# Shaping a minibinder against a uracil DNA glycosylase

A glutamine sits between two glycines in a loop of this target, a uracil DNA glycosylase superfamily protein from Eubacteriales. With no side chains on either flank, it leaves room for a partner to approach both the glutamine and the backbone around it. Nearby helices supply a rim of arginines and lysines.

The target, which may be one domain of the full protein: MPNNAYENLRNHHKPDNVEVLFVGESRPQGGTFFYQGDSALYRETKKAFDEFFKEDIFTVNRFKNWNCWLYDISENPVNGLGDHERKAEIHLNIPKLIDTIETLNPKTIIVCKKKFVEPEIRNSSIMDNYCESESIFFLPFPGQGNQRKYRESLVKALGGISFCLD

The starting design, an 86-residue helical minibinder: NLRERFRELMERAEELFEQTQSQDFEANPERDAELDAQLEAVLEELLALGEQGAGEFDPEQVETLADFYEGFEGEEAAEEFLRRAA

All the structures and binding changes described here come from computer prediction, and none has been measured in the lab.

The glutamine is the target's Q144, flanked by G143 and G145. At the start, the binder's E14 hydrogen bonds to it, while F17 and L43 lie against the glycines. The binder's D32, D36 and E40 form salt bridges with the target's K47, R151 and R148, respectively. Each mutant below is made from the best design so far and compared with it.

## The charged rim

The first mutant is E40L, and the verdict is that predicted binding worsens. E40, on the binder's second helix, rests against the target's R148 and pairs with its charge. Leucine can offer an arginine some nonpolar contact, but neither a countercharge nor a hydrogen bond. The mutant has no reliable placement on the target, so the lost polarity is only a plausible explanation.

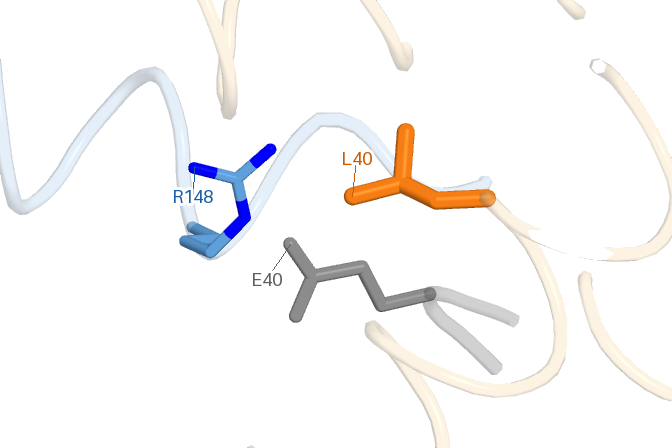
E40L overlaid on the earlier pose near R148, with the old side chain in gray, the new one in orange and target residues in blue. Dashes in these pictures mark polar contacts in a single prediction; the text goes by what most predictions agree on, which may be fewer bonds.

With F25N, the computed change in binding is a decrease. F25 sits in the loop after the binder's first helix and leans on the target's R43 and K46. Both have long hydrocarbon stretches beneath their charged tips, a good surface for an aromatic ring. Asparagine is small and polar and probably cannot cover them, though the model leaves its position uncertain.

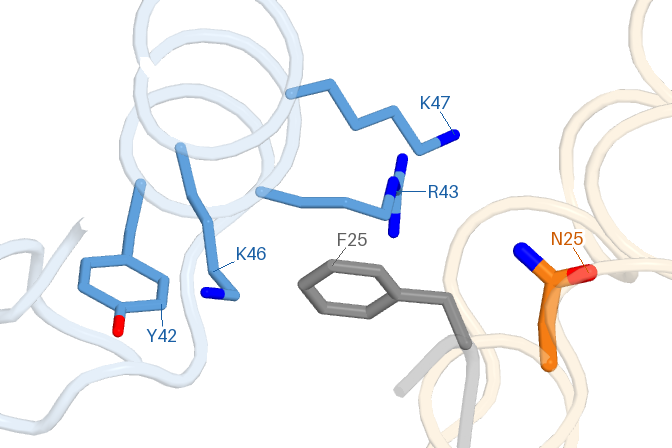
F25N overlaid on the earlier pose, with the target's Y42, R43, K46 and K47.

Against the best design so far, D32Q lowers predicted affinity. D32, on the second helix, makes a salt bridge with the target's K47. Glutamine is longer and neutral, and the complex no longer settles into a trustworthy arrangement. The charge may well matter here, although this change alters reach too.

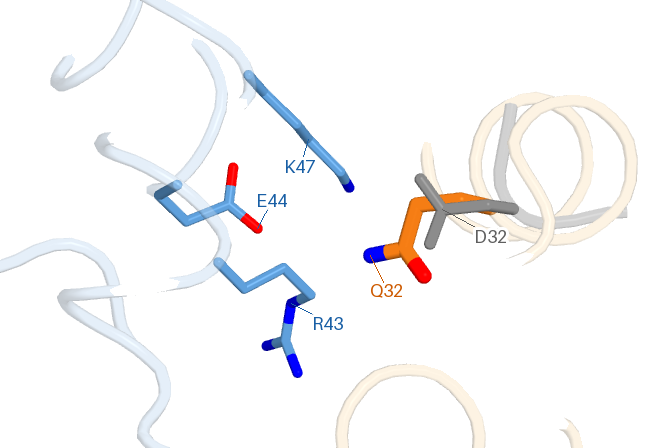
D32Q overlaid on the earlier pose, with the target's R43, E44 and K47.

## Around the glutamine loop and its neighboring helices

F68W appears detrimental to predicted binding. F68, on the binder's third helix, only grazes the target's Q144, and the tryptophan version cannot be placed with confidence. So faint a contact does not explain the loss. The larger ring might disturb the way the binder's own helices fit together.

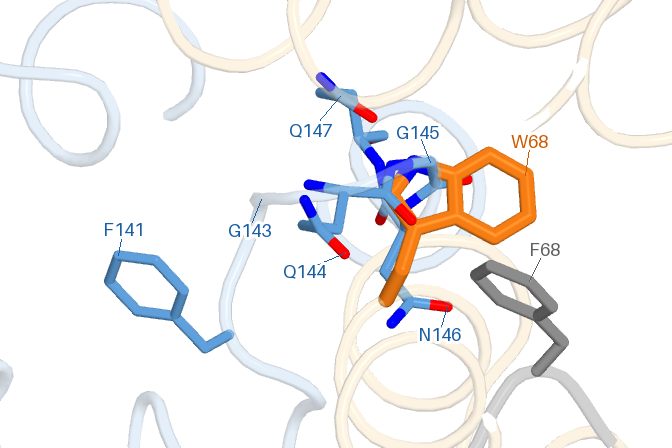
F68W overlaid on the earlier pose, with the target's F141 and G143 through Q147.

For E40N, predicted binding holds about steady. Asparagine gives up the salt bridge to the target's R148 but stays in contact with it. Alongside the leucine result, this suggests that binder position 40 needs polarity more than a formal charge. With no clear gain, the glutamate stays.

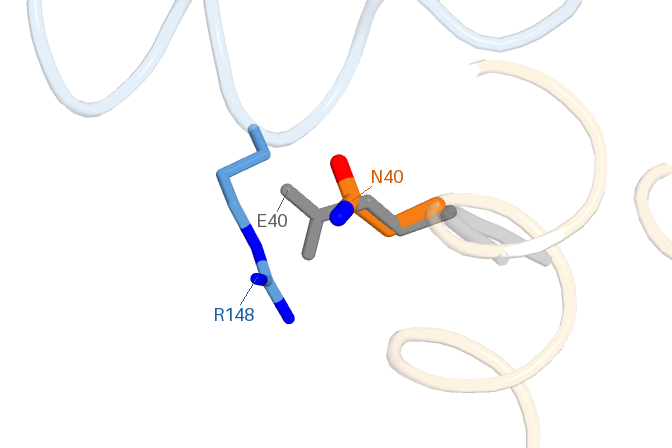
E40N beside the target's R148.

Q21S brings essentially no change in computed binding. Q21, on the first helix, just brushes the target's A40 and R43, so shortening it to serine may sacrifice little. The mutant's pose is uncertain, however, which makes this weak evidence of tolerance. It is not carried forward.

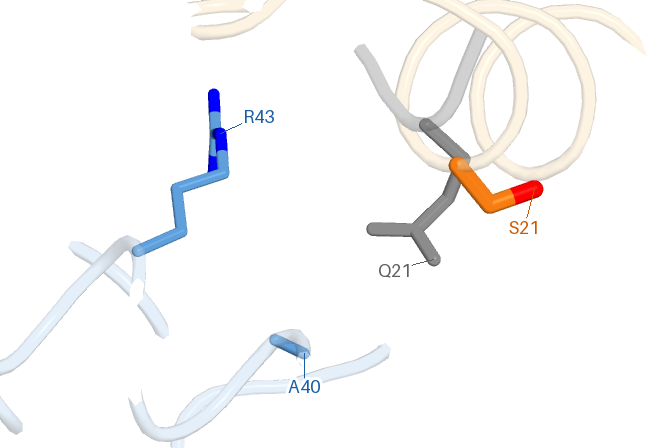
Q21S near the target's A40 and R43.

Together, F17Y and F68W reduce predicted affinity relative to the best design so far. F17, on the first helix, lies against the target's G143, and tyrosine adds a hydroxyl to that ring. F68 again trades its light touch on the target's Q144 for extra bulk. No dependable pose emerges. Since F68W is unfavorable alone, the pair says little about tyrosine at position 17.

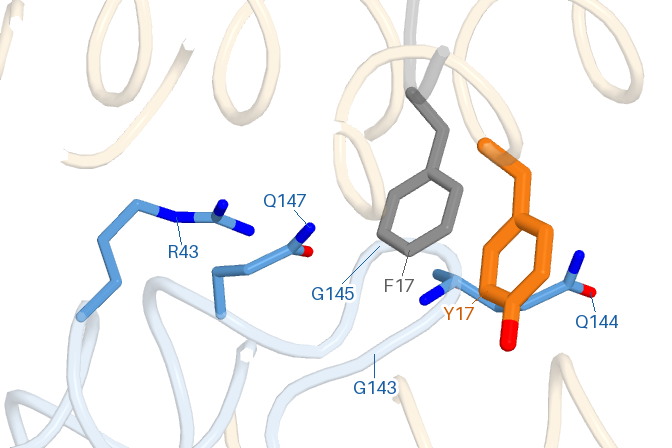
F17Y overlaid on the earlier pose, with the target's R43, G143, Q144, G145 and Q147.

F68L looks harmful to binding in the model. Leucine keeps the position hydrophobic but removes the ring that skims the target's Q144, and the binder's placement becomes unclear. Both a larger and a smaller side chain now fare worse. Phenylalanine's particular shape may be what counts, perhaps within the binder itself.

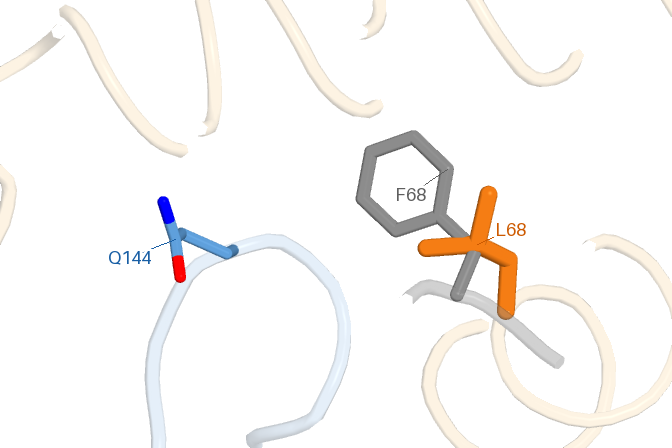
F68L near the target's Q144.

The predicted verdict on Q21Y is weaker binding. A bulky, rigid ring replaces a flexible side chain that scarcely reaches the target's A40 and R43. Given that serine is roughly neutral, crowding is a reasonable guess, but there is no secure pose to confirm it.

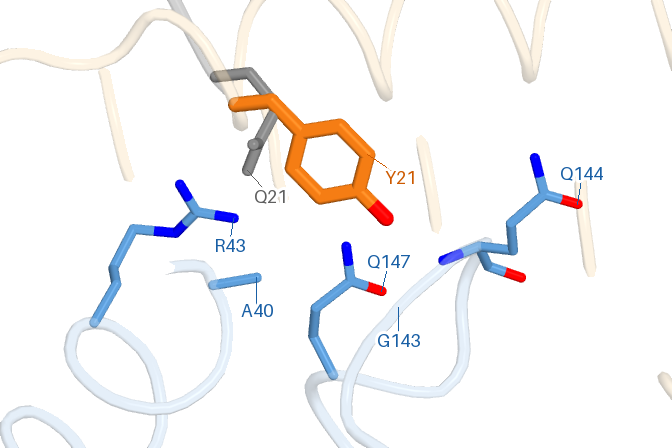
Q21Y overlaid on the earlier pose, with the target's A40, R43, G143, Q144 and Q147.

## The binder's loop and the far side of the site

With E26R, computed binding increases. This binder loop position touches the target's K46 both before and after, and swapping an acid for a base beside a lysine is not an obvious gain. The contact differences lie elsewhere. On the third helix, D67 now meets the target's K115, and F72 settles against its K149 and adds a backbone hydrogen bond there. The binder's E40 loses its close packing with R148 but keeps the salt bridge. The benefit may therefore be indirect. E26R joins the best design so far.

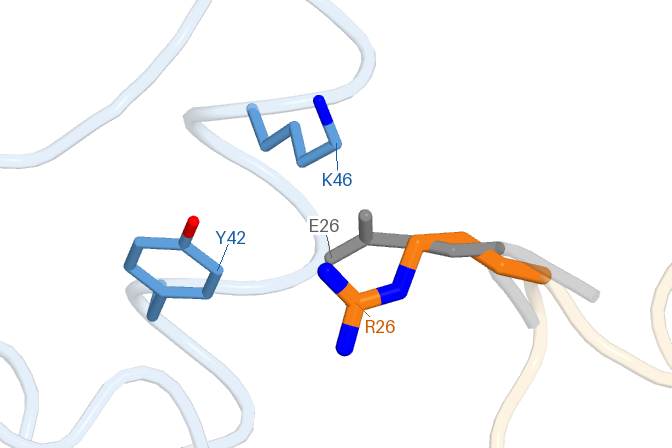
E26R with the target's Y42 and K46.

Measured against that new baseline, E40Q with F72Q leaves predicted affinity about where it was. Q40 touches the target's R148 without a salt bridge, and the binder's D36 picks up one with that arginine. Q72 gives up the ring's contact with the target's K149, retains the backbone hydrogen bond and gains a hydrogen bond to the target's N146. These exchanges may cancel, but the two changes cannot be judged separately. Neither is kept.

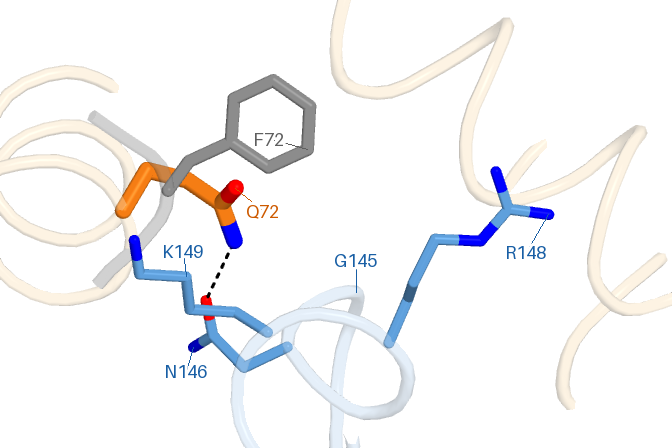
F72Q with the target's G145, N146, R148 and K149.

F25Q appears severely detrimental to predicted binding. In the best design so far, the F25 ring spans the target's R43, K46 and K47, whereas the glutamine mutant finds no convincing pose. Glutamine reaches farther than asparagine, yet neither stands in for the ring. That points to a need for a broad nonpolar face against these basic side chains.

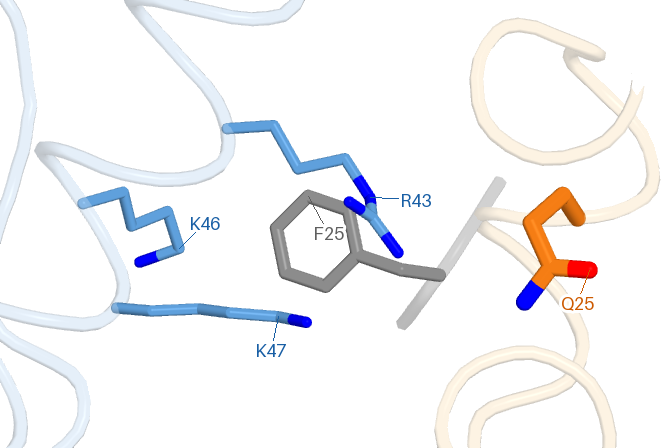
F25Q overlaid on the earlier pose, with the target's R43, K46 and K47.

## The surface between R43 and Q144

For L39Q, the model's verdict is improved binding. L39, on the second helix, rests on the target's Q144. Glutamine preserves that contact and adds a hydrogen bond to the target's Q147, which leucine's side chain cannot make. An amide both donates and accepts hydrogen bonds, so it probably suits this polar patch.

The pose also shifts. The binder's E40 gains contact with the target's G145 and R148, while F17 and Q21 leave A40 and F25 leaves K46. The binder's R26 drifts near the like charge of the target's R43. The new bond may thus be only part of the story. L39Q is carried forward.

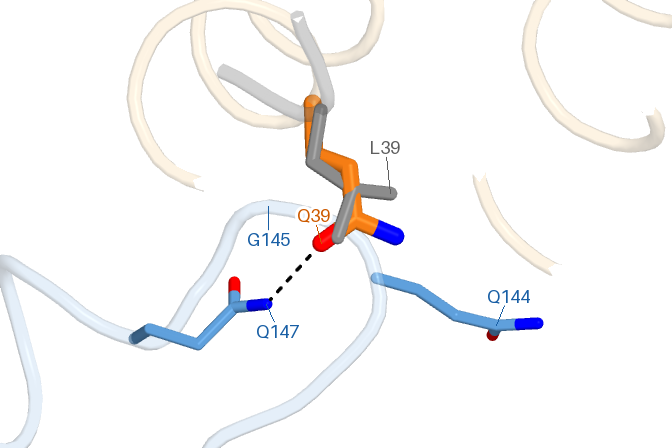
L39Q with the target's Q144, G145 and Q147.

T20Q produces an increase in computed binding. T20, on the first helix, has no consistent contact with the target. The longer glutamine lies along the target's R43 and hydrogen bonds to both R43 and Q147, linking the two helices that border the loop. Its extra reach is the likely advantage.

The binder moves again. Its F17 returns to the target's A40 and G143, Q21 returns to A40, and R26 moves clear of R43, while E40 gives up its recent packing against G145 and R148. T20Q is kept.

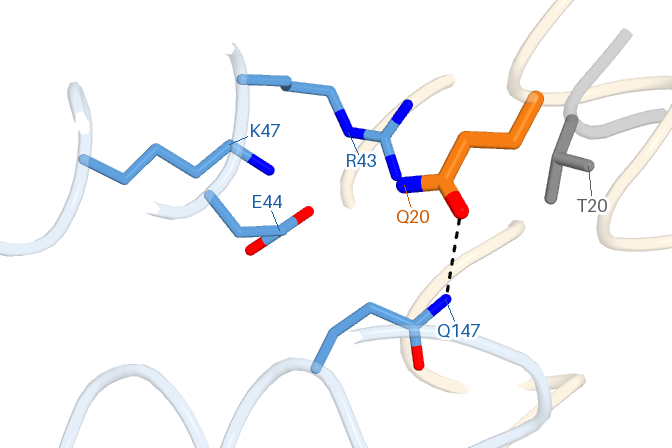
T20Q with the target's R43, E44, K47 and Q147.

Over the best design so far, A13M with F17W raises predicted affinity. Both positions are on the first helix. A13 hardly reaches the target's Q144, whereas methionine lies against it. W17 keeps phenylalanine's contacts with the target's A40, F141 and G143 and extends to Q144 as well, though the binder's Q21 loses touch with A40. Larger side chains seem to fill the space around the loop, where glycine lets a flat ring come close. Neither change is tested alone, so the credit belongs to the pair, and both are kept.

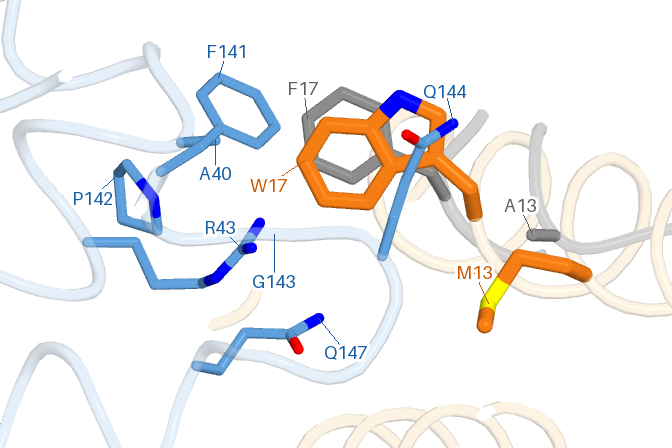
F17W and A13M with the target's A40, R43, F141, P142, G143, Q144 and Q147.

R26H appears inconsequential for predicted binding. By now the binder's R26 hydrogen bonds to the backbone of the target's G37, and histidine does the same. The neighboring F25 gains contact with the target's D38 and loses K46. In this pose, arginine's length and full charge seem dispensable. The arginine remains.

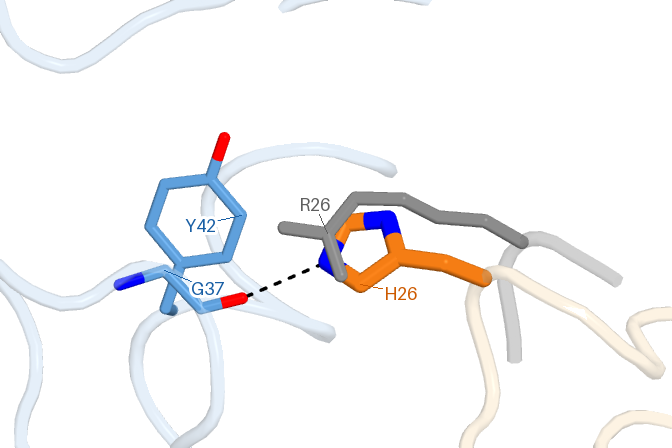
R26H with the target's G37 and Y42.

## What this target wants

The best design overall carries A13M, F17W, T20Q, E26R and L39Q. It is predicted to bind far better than the starting design, and its modelled interface is confident.

Its sequence: NLRERFRELMERMEELWEQQQSQDFRANPERDAELDAQQEAVLEELLALGEQGAGEFDPEQVETLADFYEGFEGEEAAEEFLRRAA

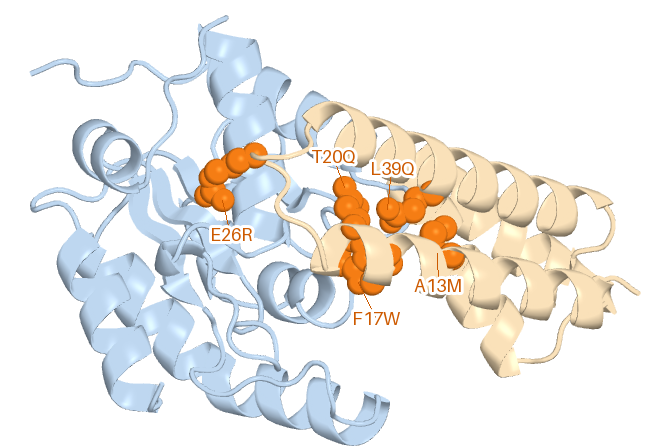
The whole final complex, with the target in pale blue, the binder in pale orange and side chains that differ from the start as orange spheres.

The predictions favor a binder that surrounds the target's Q144 loop. Methionine at binder position 13 and tryptophan at 17 together provide a large, mostly nonpolar surface, while L43 covers the target's G145. Beside them, long neutral amides do well: Q20 links the target's R43 and Q147, and Q39 bonds to Q147 and the backbone of Q144.

Along the basic rim, the predictions favor an aromatic ring at binder position 25, which ends up against the target's Y42, R43 and K46, and an acid at 32, which pairs with R43 and K47. The binder's D36 and D67 add salt bridges to the target's R151 and K115, though neither is varied. Position 40 accepts a polar side chain, charged or neutral, and position 26 accepts arginine or histidine to meet the target's G37 backbone.

The predictions argue against polar amides at binder position 25, a neutral glutamine at 32, leucine at 40 and a bulky ring at 21. They also favor keeping phenylalanine at 68, a reminder that a residue making little contact with the target is not necessarily free to change.